Engineer: An arginine stands beside a tryptophan on one helix of our target, a DUF4248 domain-containing protein from Bacteroidaceae. Facing them is an 81-residue helical minibinder.

Target sequence: MKTITYTRRSLACQYFPDAEPEQAVRRLTSWIRRCRPLYAELTRGGTPFDKRRYLTVREARLIMEYLGEP

Starting binder: GEAELRRMRRRLRRRLRMIPVYIADLRAELHRARVEGDPGDGRVIAAIADIQDFIAHAQRRYRKARRLLAEVERRLRQYQQ

Here is the predicted structure of the unmutated complex.
């Protein structure tokens, strides 16, 4: 089975290609938190999001559904 | 094929309904920041800029989704004619 693994950093850099990677991560995280329904889905059941390096396939799909394809 | 295009159409239609909803939330947050925030606070200034950038991004994604939906619907008409 082939699985594409996203890190928060790699996805953030796709959304913000002109930003330094650390800034891109902060901006993507900020946008996710500001999108209330997205953040609610990502943190359902008390799952922490803010410091995770790796995203599950579910998490990446949710982000792209709300924010669009990078 | 036709089945894939119909799936894409459903996904794009859902996206076009969803994006305006969270843009409205962002505009409300932007208004609160402008009214309630200390205009000399660098954190408030940065938050306003970030919200504005997010709204602009969402508007660009909305326009792209509209263009893609129009193309998908055009291609689906070819299967029906």
């Amino acid at each position: 089975m082939k699985t594409i693994t996203y890190t928060r950093r790699s996805l953030a850099c796709q959304y913000f290609p002109d930003a330094e990677p650390e800034q891109a991560v902060r901006r993507l995280t900020s946008w996710i938190r500001r999108c209330r329904p997205l953040y609610a889905e990502l943190t359902r059941g008390g799952t922490p999001f803010d410091k995770r390096r790796y995203l599950t396939v579910r998490e990446a799909r949710l982000i792209m559904e709300y924010l669009g394809e990078p | 094929g036709e089945a894939e295009l119909r799936r894409m159409r459903r996904r794009l239609r859902r996206r076009l309904r969803m994006i305006p909803v969270y843009i409205a939330d962002l505009r409300a947050e932007l208004h609160r920041a402008r009214v309630e925030g200390d205009p000399g606070d660098g954190r408030v200034i940065a938050a306003i800029a970030d919200i504005q950038d997010f709204i602009a991004h969402a508007q660009r994604r909305y326009r792209k989704a509209r263009r893609l939906l129009a193309e998908v619907e055009r291609r689906l008409r070819q299967y029906q004619q």

How should I read the comparisons?

Analyst: All structures and outcomes are computed, with no experiment to confirm them. Each candidate is made from, and compared with, the working design, meaning the best binder so far.

Engineer: What does R15F/G42P do to the starting binder?

Analyst: R15, on the binder's first helix, only grazes target E65, and G42, on the second, has no steady target contact. The candidate is far less likely to bind, by the model, and has no reliable pose. Proline may distort the helix, or losing a positive charge near E65 may matter, but the changes cannot be separated.

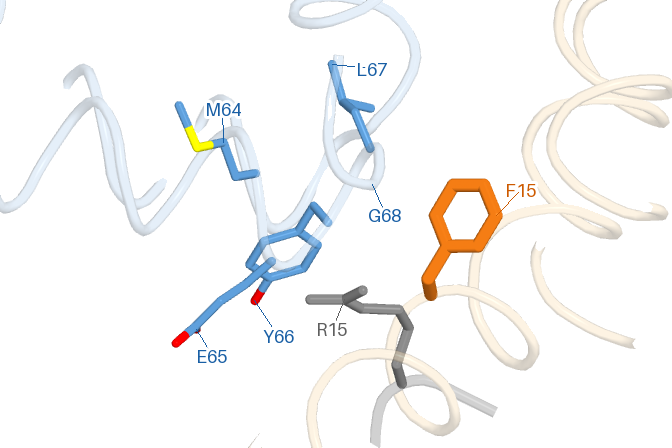
R15F near target E65 and Y66, with the old side chain gray, the new one orange and target residues blue. Each close-up shows one of several predicted models, with close polar atoms joined by dashes; the text follows the consensus of the predictions, so the two can differ.

Engineer: And D50T on its own?

Analyst: D50, on the second helix, hydrogen-bonds to target S30 and W31 and forms a salt bridge with target R34. The predicted effect is strongly negative, and the binder cannot be placed with confidence. Threonine has a hydroxyl but no charge, so it probably cannot replace a carboxylate that both accepts hydrogen bonds and pairs with arginine.

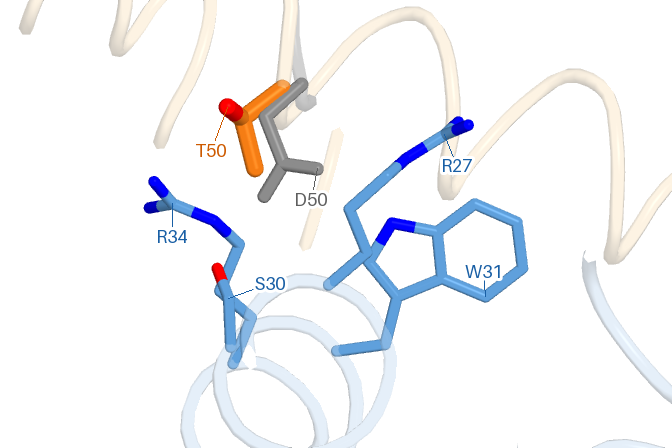
D50T laid onto the earlier pose, with target R27, S30, W31 and R34.

Engineer: How about R14L/R61K?

Analyst: On the first helix, R14 makes a salt bridge with target E65; on the second, R61 rests against target G68. This is a much poorer predicted binder, with no dependable contacts to inspect. Leucine cannot pair with glutamate, and lysine keeps the charge but lacks arginine's broad, flat tip. Either could contribute.

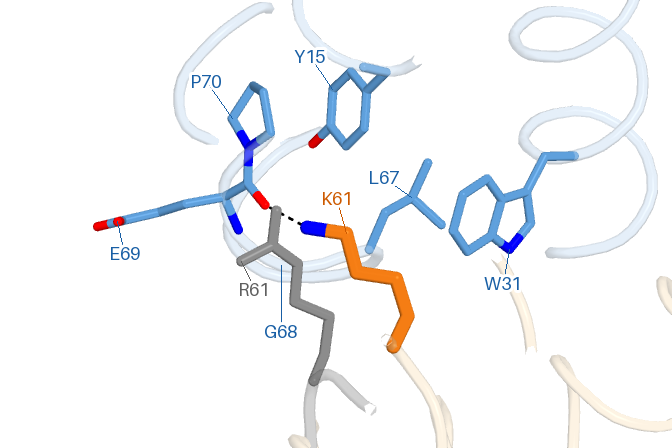
R61K beside target G68, E69 and P70.

Engineer: What happens with A47M/D50A?

Analyst: A47, on the second helix, just brushes target R34, while D50 holds its polar network with target S30, W31 and R34. The pair underperforms badly in silico and yields no trustworthy pose. Losing the carboxylate is a plausible cause, given D50T, though the bulkier methionine may add to it.

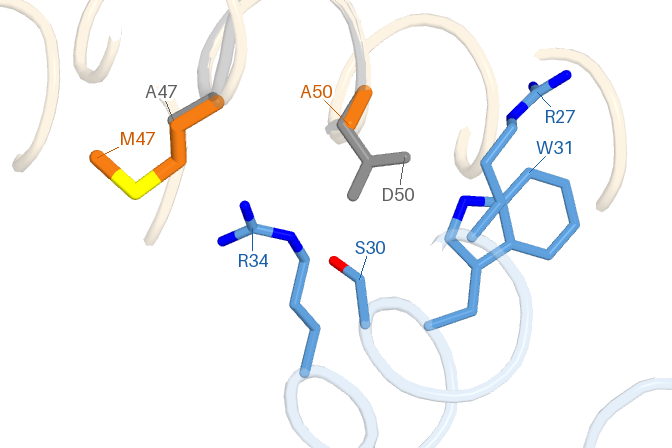
A47M/D50A laid onto the earlier pose, with target S30, W31 and R34.

Engineer: What about F54L?

Analyst: F54 reaches from the second helix to sit among target W31, R34, C35 and L67. The change is predicted to be highly deleterious, leaving the binder's placement uncertain. Leucine is still hydrophobic, which suggests that shape matters: a shorter, branched side chain may not cover the surface that the ring does.

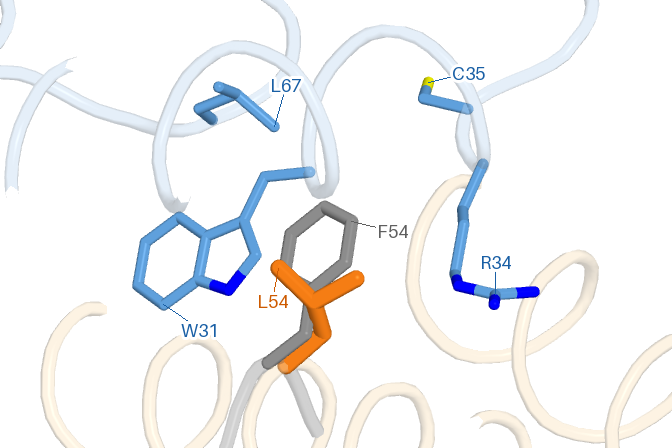
F54L among target W31, R34, C35 and L67.

Engineer: How does A47R/D53G fare?

Analyst: A47 has only its glancing contact with target R34, and D53, further along that helix, forms a salt bridge with target R27. Binding is much less likely, by the model, and no convincing complex emerges. Adding arginine and removing an acid could both be unfavorable opposite a positive patch, and glycine may also loosen the helix.

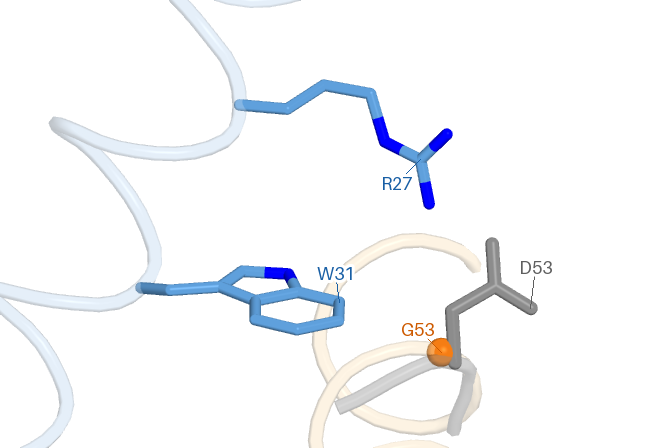
D53G laid onto the earlier pose, with target R27 and W31.

Engineer: And M18H/E29S, both on the first helix?

Analyst: M18 lies against target Y66, while E29 packs along target R34 and pairs with its charge. The predicted effect is large and negative, with no reliable pose. Histidine is more polar than methionine, and serine lacks glutamate's reach and charge, so either contact might suffer.

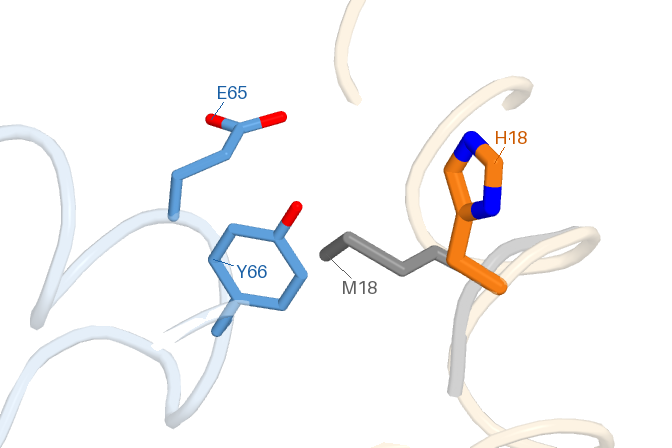
M18H laid onto the earlier pose, with target E65 and Y66.

Engineer: What comes of D53K/F54I?

Analyst: D53 pairs with target R27, and F54 fills the patch between target W31 and L67. The result is a far poorer predicted binder whose position is unresolved. Lysine would put like charges together and isoleucine removes the ring, though their shares of the loss are unknown.

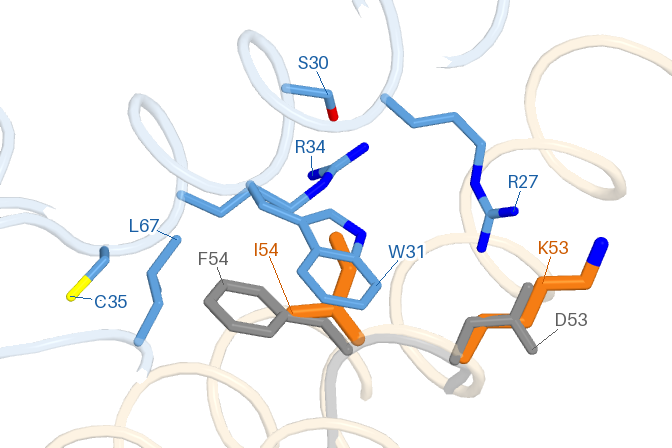
D53K/F54I laid onto the earlier pose, with target R27, W31, R34 and L67.

Engineer: What does E29W do alone?

Analyst: E29 supplies both packing and a salt bridge at target R34. Tryptophan here is predicted to be strongly deleterious, and no dependable arrangement is found. An aromatic ring can stack on arginine, but this position seems to prefer a negative charge, or to have little room for bulk.

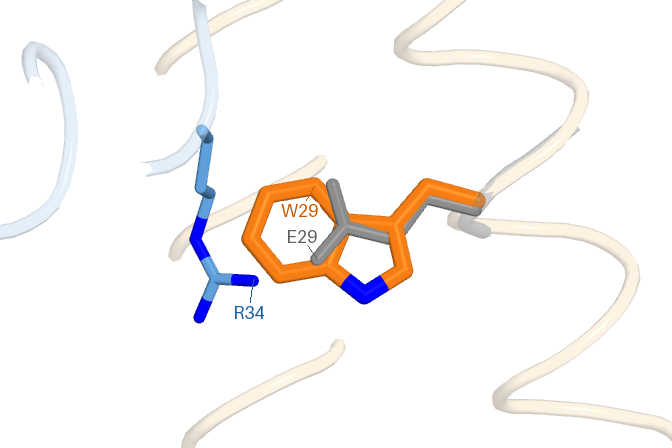
E29W laid onto the earlier pose, with target R34.

Engineer: And Y22L/F54V?

Analyst: Y22, on the first helix, touches target C35 and Y66 and hydrogen-bonds to the backbone of Y66. F54 covers the neighboring patch around target W31. In silico, this candidate underperforms by a wide margin, without a credible pose. Replacing both rings with smaller, branched side chains probably leaves the interface underfilled.

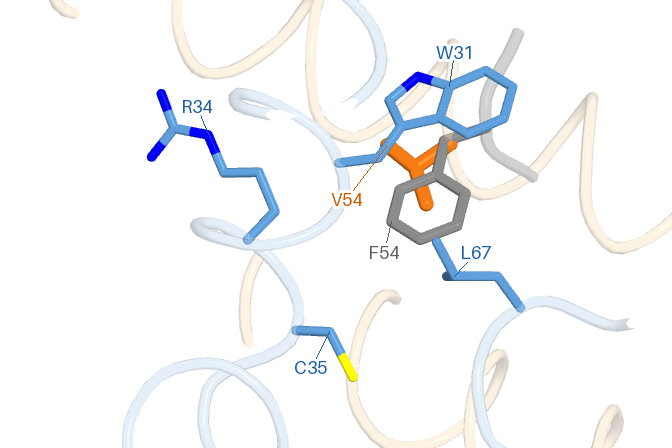
F54V among target W31, R34, C35 and L67.

Engineer: How does A58L compare?

Analyst: A58, a helical turn beyond F54, makes no consistent contact with the target. The candidate is a better predicted binder and replaces the start as the working design. L58 only skims target Y66, while M18's packing and Y22's backbone hydrogen bond to that residue disappear. These contacts do not explain the gain, though a larger hydrophobic side chain may fill spare space.

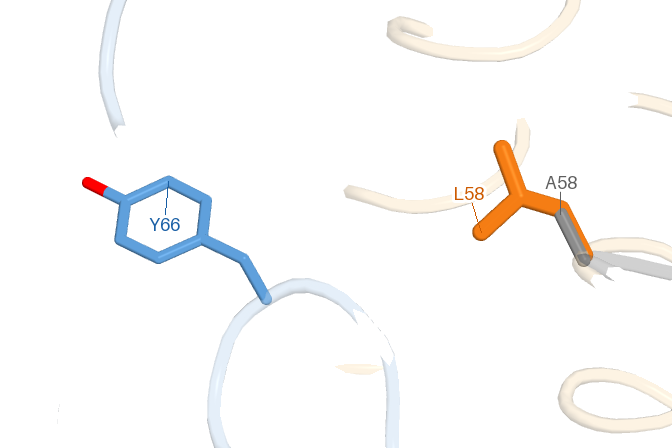
A58L beside target Y66.

Engineer: With L58 in place, what about R11H/I51Q?

Analyst: R11, on the first helix, leans on target E65, and I51, on the second, lies against target R34. The predicted effect is sharply negative. H11 scarcely reaches E65, while Q51 still packs against R34. Binder D50 gains a salt bridge to target R27 but loses its hydrogen bond to target S30; E29 stops packing against target R34, and F54 leaves target C35. The central contacts seem to shift, though neither change can be singled out.

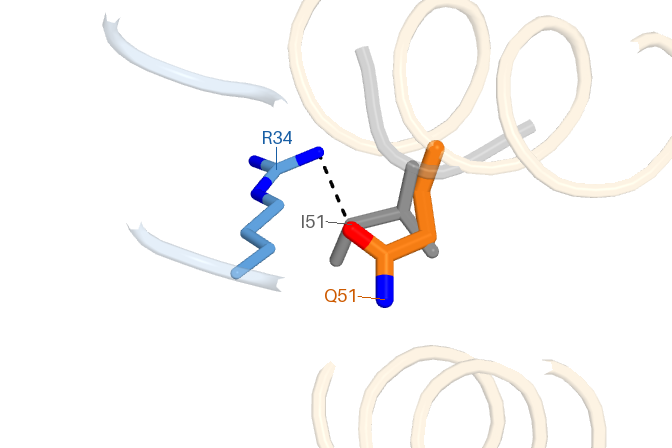
I51Q beside target R34.

Engineer: What does F54M/R61Q give?

Analyst: F54 contacts target W31, R34, C35 and L67. In this working design, R61 rests on target G68 and hydrogen-bonds to the backbone of target E69 and P70. The pair outperforms it in silico, so both changes carry forward. M54 keeps only W31 and R34, and Q61 keeps G68 and the bond to E69, so the contacts offer no clear explanation. Flexible methionine may fit where branched side chains struggle, or glutamine may compensate for a cost at 54.

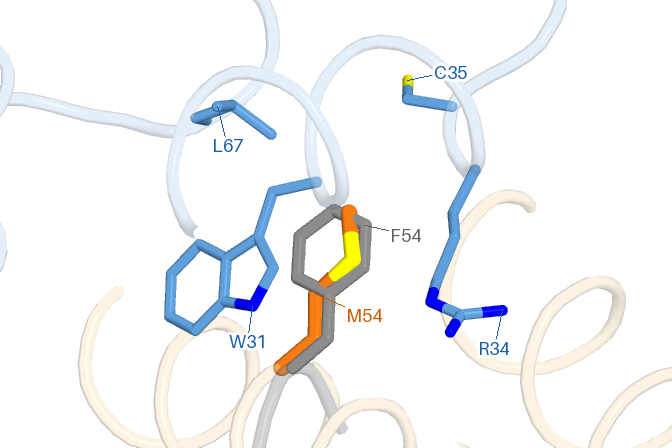
F54M among target W31, R34, C35 and L67.

Engineer: From there, how does E29K/D53G do?

Analyst: E29 and D53 form salt bridges with target R34 and R27, respectively. By the model, this candidate is far less likely to bind. K29 hardly touches R34, and G53 merely grazes target W31. Losing both bridges, with a charge reversal at one, probably makes a poor match for the target's arginines.

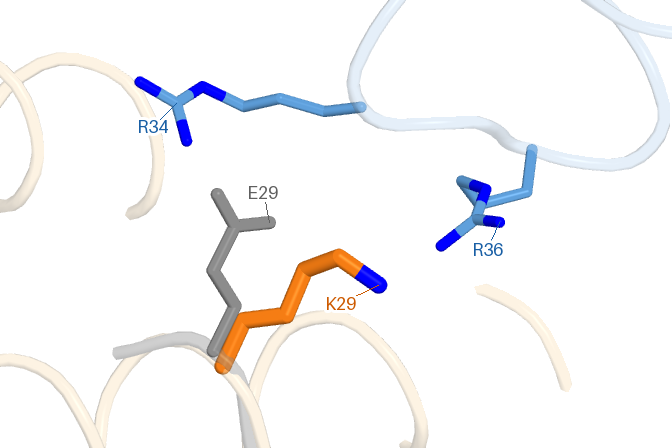
E29K near target R34 and R36.

Engineer: And E29W/H57Y?

Analyst: E29 pairs with target R34. H57, on the second helix, nestles against target Y15 and W31 and hydrogen-bonds to the backbone of target L67. The combination is predicted to be very deleterious. W29 only brushes R34, and Y57 packs against Y15, W31 and L67 without the hydrogen bond. Y22 gains packing on target C35 and D50 a salt bridge to target R27, evidently without compensating. Since E29W alone is already costly in the starting binder, tyrosine's own effect remains unclear.

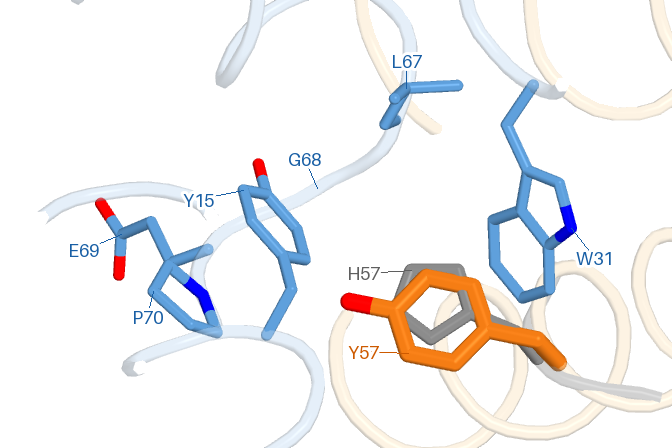
H57Y among target Y15, W31 and L67.

Engineer: What happens with M54F/L58F?

Analyst: M54 lies against target W31 and R34, while L58 lightly touches target Y66 and L67. The predicted effect is positive, and this becomes the working design. F54 recovers target C35 and L67, F58 also settles against L67, and binder R15 gains a hydrogen bond to the backbone of target Y66. Rings a turn apart may form a more continuous hydrophobic surface, but the credit belongs to the pair.

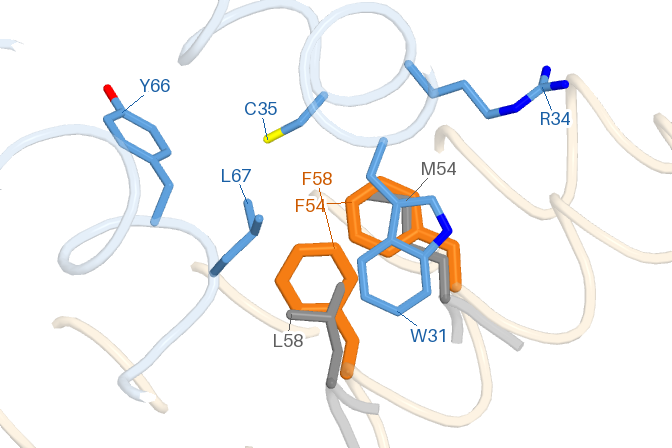
M54F/L58F with target W31, R34, C35, Y66 and L67.

Engineer: How does F54I behave in that setting?

Analyst: F54 again spans target W31, R34, C35 and L67. Isoleucine makes a poorer predicted binder, so phenylalanine stays. I54 reaches only W31 and R34. Elsewhere, E29's packing on target R34, D50's hydrogen bond to target W31 and H57's contact with target Y15 are lost, suggesting that the fit at 54 helps seat the surrounding residues.

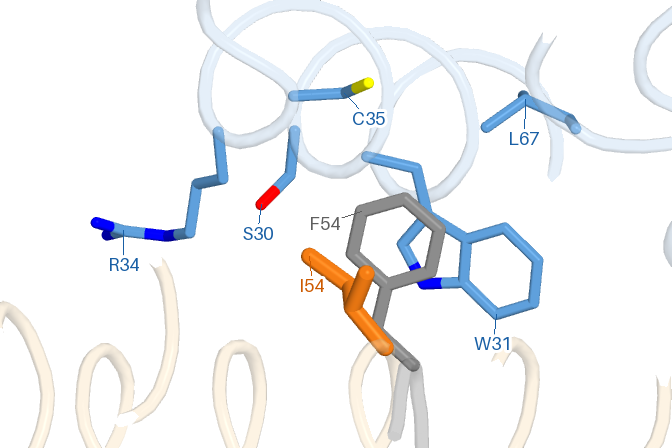
F54I among target S30, W31, R34, C35 and L67.

Engineer: Which design ranks highest overall?

Analyst: The one from M54F/L58F, which differs from the start by A58F/R61Q. It is a far better predicted binder than the start, with a confidently modelled interface.

Its sequence: GEAELRRMRRRLRRRLRMIPVYIADLRAELHRARVEGDPGDGRVIAAIADIQDFIAHFQRQYRKARRLLAEVERRLRQYQQ

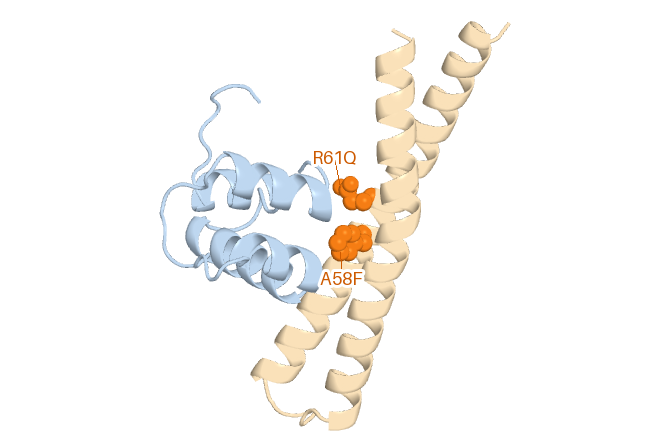
The whole final complex, with the target pale blue, the binder pale orange and side chains that differ from the start as orange spheres.

Engineer: So what does this target want from a binder?

Analyst: The predictions favor acids facing its arginines. Binder D50 pairs with target R34 while hydrogen-bonding to S30 and W31, and E29 also pairs with R34. D53 meets target R27, although it is only changed alongside other residues, and D25 meets target R36 but is never varied. Hydrophobic L26 and I51 pack along target R34.

Beside that charged patch, they favor aromatic packing: F54 across target W31, R34, C35 and L67, F58 against target L67, and Y22 on target P37 and Y66. H57 combines packing on target Y15 and W31 with a backbone hydrogen bond to L67. At the edges, R15 bonds to the backbone of target E65 and Y66, and Q61 rests on target G68.

They disfavor removing or reversing the acidic charges, particularly at 29 and 50, and placing branched aliphatic side chains at 54. Methionine is tolerated there alongside Q61, but the best predicted binder has phenylalanine at both 54 and 58.